Changing a minibinder against a GNAT family acetyltransferase from Rhodobacterales

Target sequence: MSGKFPEITTERLYMHVGRIEDLDELDAYFTTEESRYVGGPRSRSATFDALCAGVGHWYLRGFGMWILNSRDDGTQVGIAGFSQPDGWPEPELTWVVYDQFSGQGIATEAVAACRRAAARHLGIKTPISLLRPEHLPLIKMVERMGASRVADMDLPEIGPIPAWRFPEPETNGNA

Starting binder sequence: SIRDKQRRGGALLVDLLKDNGVNTEGAVVFAYEEDDEVGFAVPLDMDQIDMSEEEIEELVRELKEEVLRELE

Backbone model:
């Protein structure tokens, strides 16, 4: 079995599965209050464990989260991809773009790339995203991309969580 | 390495698509490994592409061949 995972290149982003060299910039983000909506703040040790789990998710499920690097200078700007913990009914499309890079269309570019690549090559055609109802900018973003509110996703030990479903992306079928 | 070819090939293919007039906001290059070789796919957002499906498929095929030659 190959140890290589798929990667995505877009106009501005290089999206790759995490590796040890990504830890410093992840740590810099996850030690701040900015990370509170994505499991932070957390110690460097906890972030290392999460990085390991992210890579393990790729091995166990064949899909996962990508680290986002700017193609301009290699700076880590966020994370995006698919997560399906044990017992979840289907994968969640999820992302974070670090605050200093927000407002530049990076999240939209990353999410669109995730959707197109996954539909074509990972078997994930109509993913959901779990969004807090009060996060109106994120809701507006996904709705502009064609997602619509659906029934809450019922998660083990957590219960129902609000969900938006993306339609299948339009692609040209190239391999 | 395969990883090196994925990164280099992906960047080259995006840039070649741009140089050939494809709207790069709709251009996504998926790089993968199969049988110890690197492969590429270009799952485009057709809503953002000014070319016919036939034209873009032909262009993408030609550019993928060029990229693979460059990576040898």

All structures and outcomes described here were computed rather than measured, so any effect on binding, however plausible, is only a prediction.

Step 1. The first mutation was E33Y, in the binder's first strand, where Glu33 lay against the target's Lys4. The variant ranked level with the parent sequence, meaning the best design so far, and was not kept. Tyr33 rested on the same lysine. An aromatic ring can lie along a lysine side chain, and here it apparently served about as well as an acid.

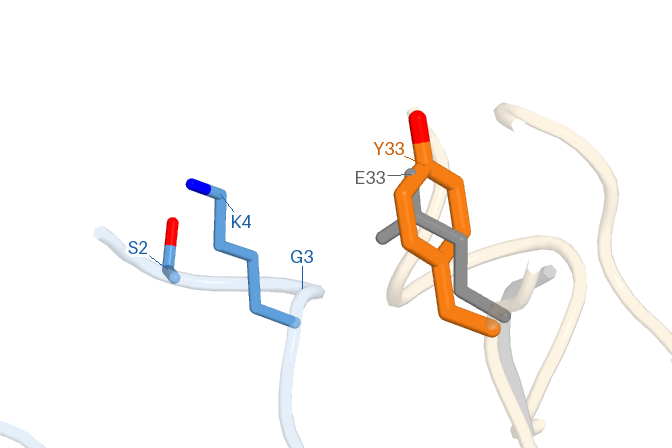
Close-up of E33Y near the target's Ser2, Gly3 and Lys4, with the old side chain in gray, the new one in orange and target residues in blue. Only one of the repeated predictions is pictured each time, with dashes for its possible hydrogen bonds; the description keeps to bonds found in a majority of the models.

Step 2. A31P+L44F altered a strand and a loop of the binder. Ala31 formed a backbone hydrogen bond with the target's Glu7, and Leu44 touched the target's Asn172. The pair scored far below the parent sequence and was discarded. No reliable binding pose emerged. Proline lacks an amide hydrogen and fits poorly in a paired strand, which makes A31P a plausible cause, but the bulkier Phe44 may also have contributed.

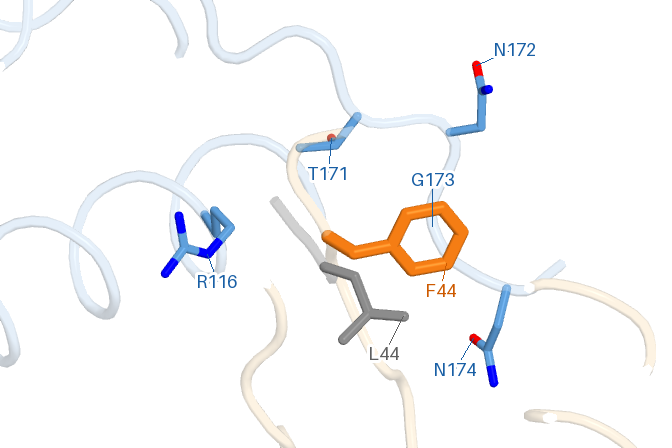
Close-up of L44F with the target's Arg116 and the stretch from Thr171 to Asn174.

Step 3. K64A shortened a side chain in the binder's second helix that only grazed the target's Ala175. By the score, the variant was far inferior to the parent sequence, and Lys64 stayed. The complex could no longer be modelled with confidence. Losing so faint a contact does not explain this result, although the lysine may have mattered to the binder's own fold or charge balance.

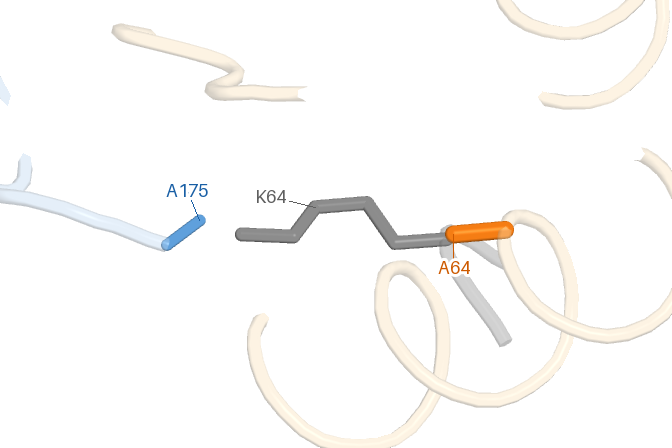
Close-up of K64A beside the target's Ala175.

Step 4. F30D put an acid in the binder's first strand, where Phe30 nestled against the target's Pro6, Ala117 and His121. This ranked far worse than the parent sequence and was dropped. The variant had no dependable placement on the target. The ring had covered a largely nonpolar patch, and a short, charged aspartate would probably leave that surface uncovered while being costly to bury.

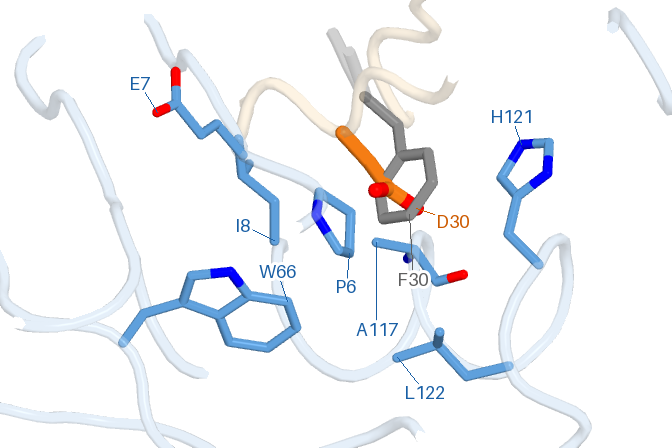
Close-up of F30D, overlaid on the parent sequence's pose, with target residues including Pro6, Ala117 and His121.

Step 5. E53D+E57D trimmed two acids in the binder's second helix. Both glutamates brushed the target's Asn172, and Glu57 also just reached Asn174. The score was comparable to that of the parent sequence, which remained in place. Asp53 had no persistent target contact, while Asp57 skimmed Asn172, Asn174 and Ala175. Elsewhere, the binder's Asp36 gained a salt bridge to the target's Lys4. Both mutations preserved charge at the margin of the interface, which likely explains their small combined effect.

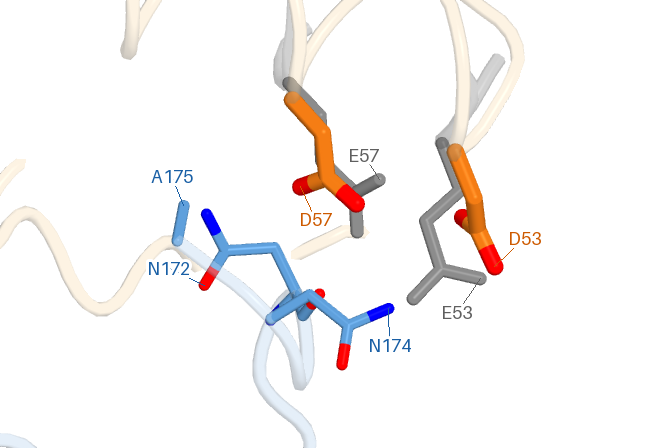
Close-up of E53D+E57D with the target's Asn172, Asn174 and Ala175.

Step 6. R3K+F30Y changed the binder's first helix and first strand. Arg3 sat near two other positive charges, the target's Lys4 and Arg19, while Phe30 covered the target's Pro6, Ala117 and His121. The variant scored above the parent sequence and replaced it, carrying both mutations forward. Lys3 formed a salt bridge with the target's Glu7 and was no longer close to Lys4, though it lay against the like-charged Arg19. Tyr30 kept all of the phenylalanine's partners. Better charge pairing may have helped, as may the hydroxyl added to a conserved ring, but their contributions could not be separated.

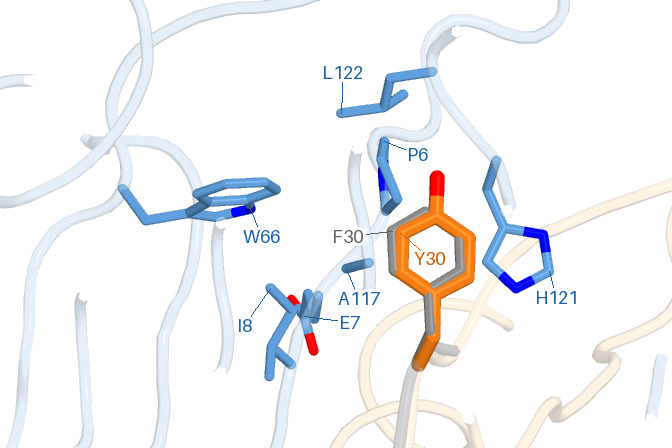
Close-up of F30Y with target residues including Pro6, Ala117 and His121.

Step 7. Next came E33H+M46T. In the current model, the binder's Glu33 made only glancing contact with the target's Ser2 and Lys4, and the loop residue Met46 leaned on the target's Asn172. The pair ranked neither better nor worse than the parent sequence and was set aside. His33 lay against the target's Gly3 and Lys4 and hydrogen bonded to their backbone, and Thr46 still touched Asn172. The binder's Val42 and Leu44, however, lost backbone hydrogen bonds to Asn172. Gains and losses may have cancelled, or these loop contacts may have counted for little.

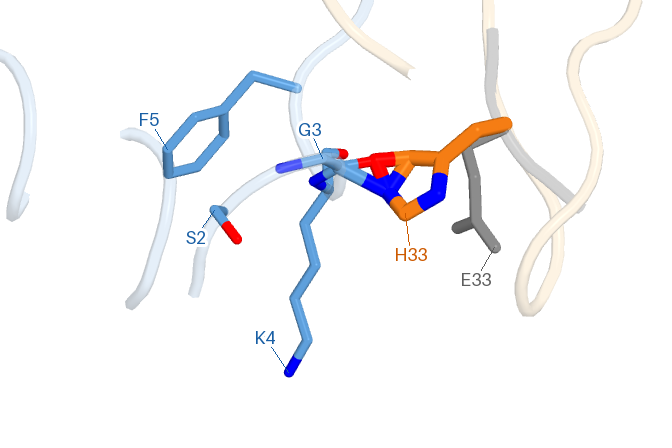
Close-up of E33H with the target's Ser2, Gly3, Lys4 and Phe5.

Step 8. V28D introduced a charge into the binder's first strand, where Val28 rested on Ala113 in a target helix. The result fell far below the parent sequence in score and was not retained. Asp28 touched the target's Ile8 and formed a salt bridge with Arg116, but the pose shifted. The binder's Ala11 and Val14 picked up contacts with the target's Arg71, while Gln6 lost its hydrogen bond to the backbone of the target's Phe5 and Lys3 moved off Arg19. The new salt bridge apparently could not make up for placing an acid on a nonpolar surface.

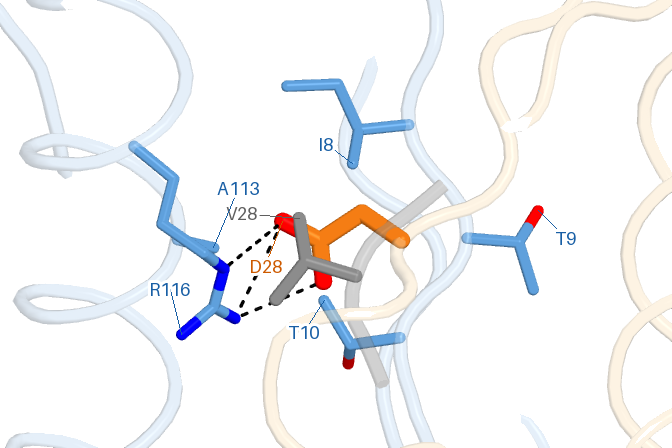
Close-up of V28D with target residues including Ile8, Ala113 and Arg116.

Step 9. D15W placed a large aromatic residue in the binder's first helix, where Asp15 formed a salt bridge with the target's Arg71. It was inferior to the parent sequence by the score, so the aspartate stayed. Trp15 found no lasting partner, and the binder's Val14 lost contact with the target's Thr10. New hydrogen bonds appeared from the binder's Lys3 to the target's Tyr14 and from the Glu25 backbone to the target's Glu11. The likely cost was the lost charge pair, since extra bulk offers little without a surface to cover.

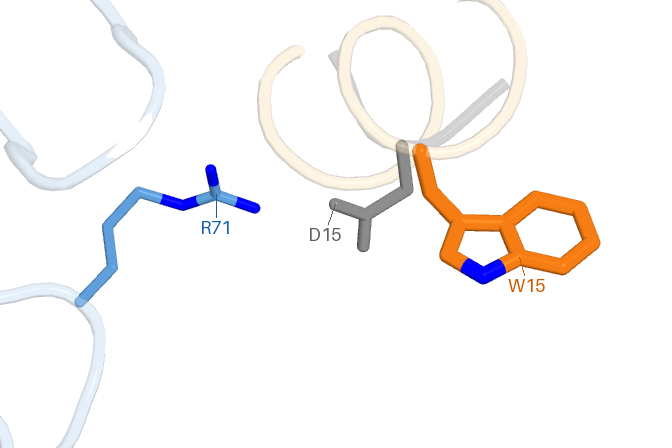
Close-up of D15W beside the target's Arg71.

Step 10. P43Y was made in the binder's second strand, where Pro43 lay against the target's Arg116 and hydrogen bonded to it through the backbone. The variant ranked far better than the parent sequence and became the new parent. Tyr43 reached the target's Arg116, Arg120, His121 and Asn174, and made a hydrogen bond to His121. The binder's Ala11 and Val14 also engaged the target's Arg71, although backbone bonds to Asn172 and the contact between the binder's Asp45 and Arg116 were lost. Tyrosine probably suited this helix face because its ring could lie along the long arginine side chains while its hydroxyl offered a polar partner. Removing proline may also have eased the strand's geometry.

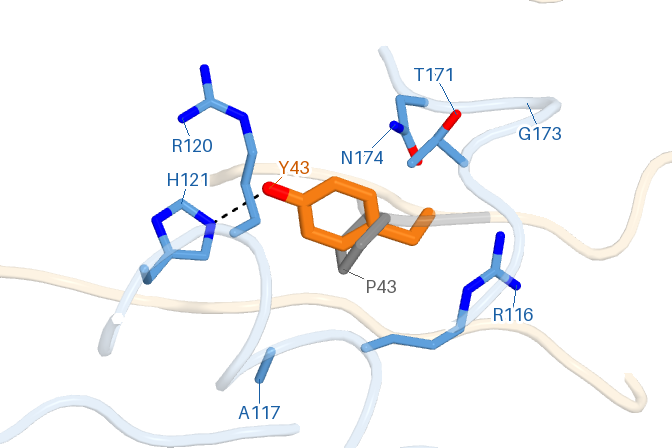
Close-up of P43Y with target residues including Arg116, Arg120, His121 and Asn174.

Step 11. K3R+A11T restored arginine at one position of the binder's first helix and enlarged another. Lys3 paired with the target's Glu7 and lay against Arg19, while the Ala11 backbone hydrogen bonded to the target's Arg71. The variant scored on a par with the parent sequence and was not adopted. Arg3 kept the lysine's contacts and added hydrogen bonds to the target's His16 and the Val17 backbone. Thr11 only brushed the target's Thr9 and Arg71. Either basic residue seemed able to pair with Glu7, though opposing effects of the two mutations could not be excluded.

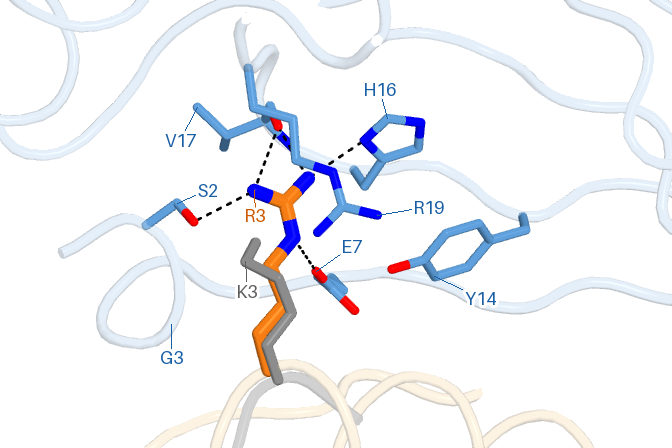
Close-up of K3R with target residues including Glu7, His16, Val17 and Arg19.

Step 12. V60I lengthened a side chain in the binder's second helix that touched the target's Ala175. The ranking was essentially unchanged, and the parent sequence kept its valine. Ile60 met the target's Asn174 instead. The binder's Tyr43 gained a contact with the target's Gly173 as Met46 lost one, and Val42 lost its backbone bond to Ala175. This end of the target may be flexible enough to exchange contacts at little cost.

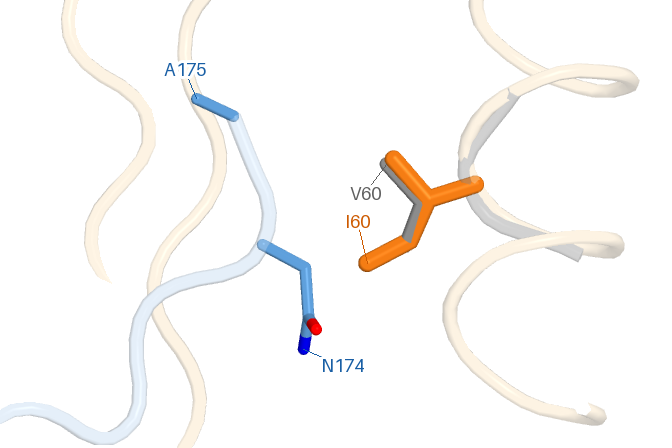
Close-up of V60I with the target's Asn174 and Ala175.

Step 13. E25D shortened a binder loop residue whose backbone hydrogen bonded to the target's Glu11. By the score it was equivalent to the parent sequence, and it went no further. Asp25 preserved the bond, although its negative charge now sat near that of Glu11, and the binder's Ile2 gained a contact with the target's Lys4. Because the hydrogen bond used the backbone, side chain length probably mattered little.

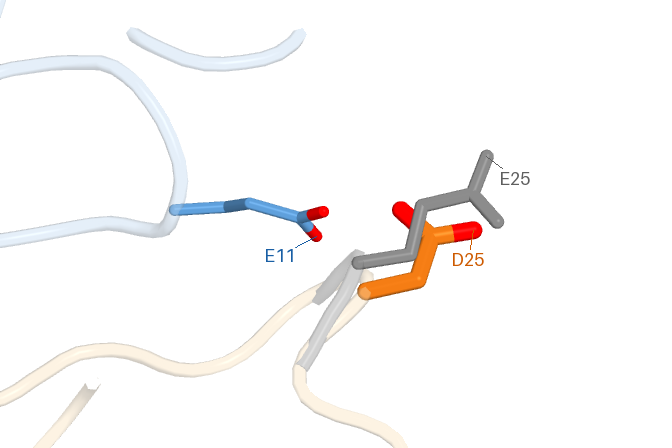
Close-up of E25D beside the target's Glu11.

Step 14. V28F put an aromatic ring where the binder's Val28 touched the target's Ala113. The variant ranked alongside the parent sequence and did not displace it. Phe28 spread across the target's Ile8, Thr10, Ala113, Arg116 and Ala117. The binder's Tyr30 also reached Ile8, and its Thr24 hydrogen bonded to the target's Glu11. Taken with V28D, this suggested that nonpolar character mattered more here than size, since the wider contact brought no predicted gain.

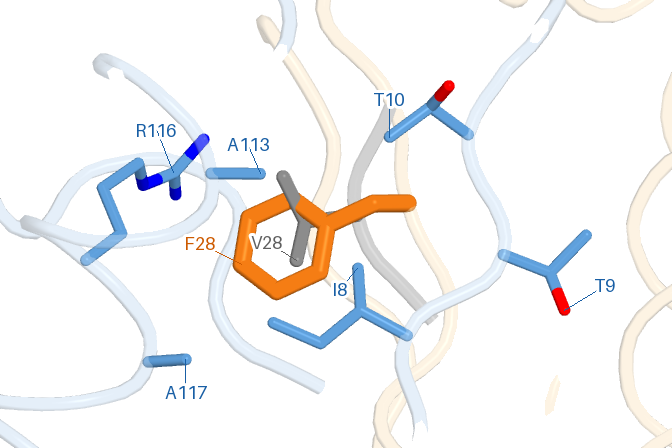
Close-up of V28F with target residues including Ile8, Thr10, Ala113, Arg116 and Ala117.

Step 15. R7Q removed a positive charge from the binder's first helix, where Arg7 lay against the target's Tyr14. Its score roughly matched that of the parent sequence, which was retained. Gln7 rested on the same ring, suggesting that a fairly long side chain sufficed without the charge.

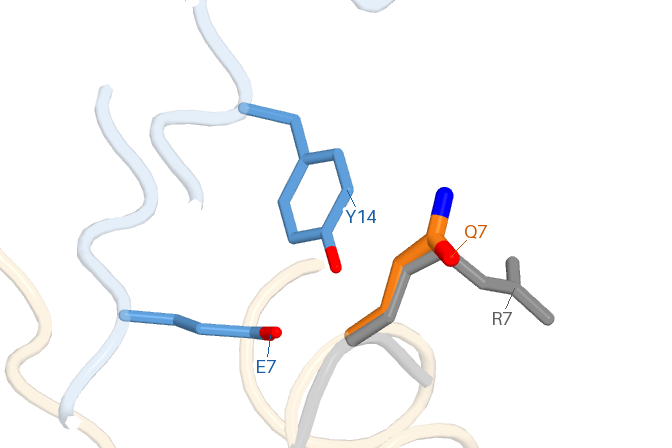
Close-up of R7Q with the target's Glu7 and Tyr14.

The best design overall came from step 10 and carried R3K+F30Y+P43Y. It ranked far better than the starting binder, and its interface was predicted with confidence.

Final binder sequence: SIKDKQRRGGALLVDLLKDNGVNTEGAVVYAYEEDDEVGFAVYLDMDQIDMSEEEIEELVRELKEEVLRELE

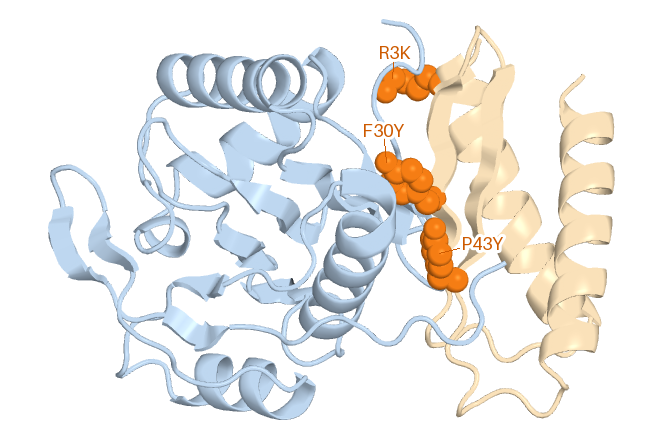
The whole final complex, with the target in pale blue, the binder in pale orange and the side chains that differ from the start as orange spheres.

For this target, the predictions favored a binder strand whose backbone, at Val29 and Ala31, paired with the target's Thr9 and Glu7. On that strand they favored a nonpolar residue at position 28, facing the target's Ala113, and an aromatic ring at position 30, covering Pro6, Ala117 and His121. The clearest single gain came from tyrosine at binder position 43, against the target's Arg116, Arg120 and His121. In the binder's first helix, the preferred design had an acid at position 15 for the target's Arg71 and a basic residue at position 3 near the target's Glu7.

The predictions argued against aspartate at binder positions 28 and 30, tryptophan at 15, the A31P+L44F combination and, for unclear reasons, alanine in place of Lys64. The mutations tried at positions 7, 25, 33 and 60 made little difference, and additional contacts did not in themselves mean stronger predicted binding.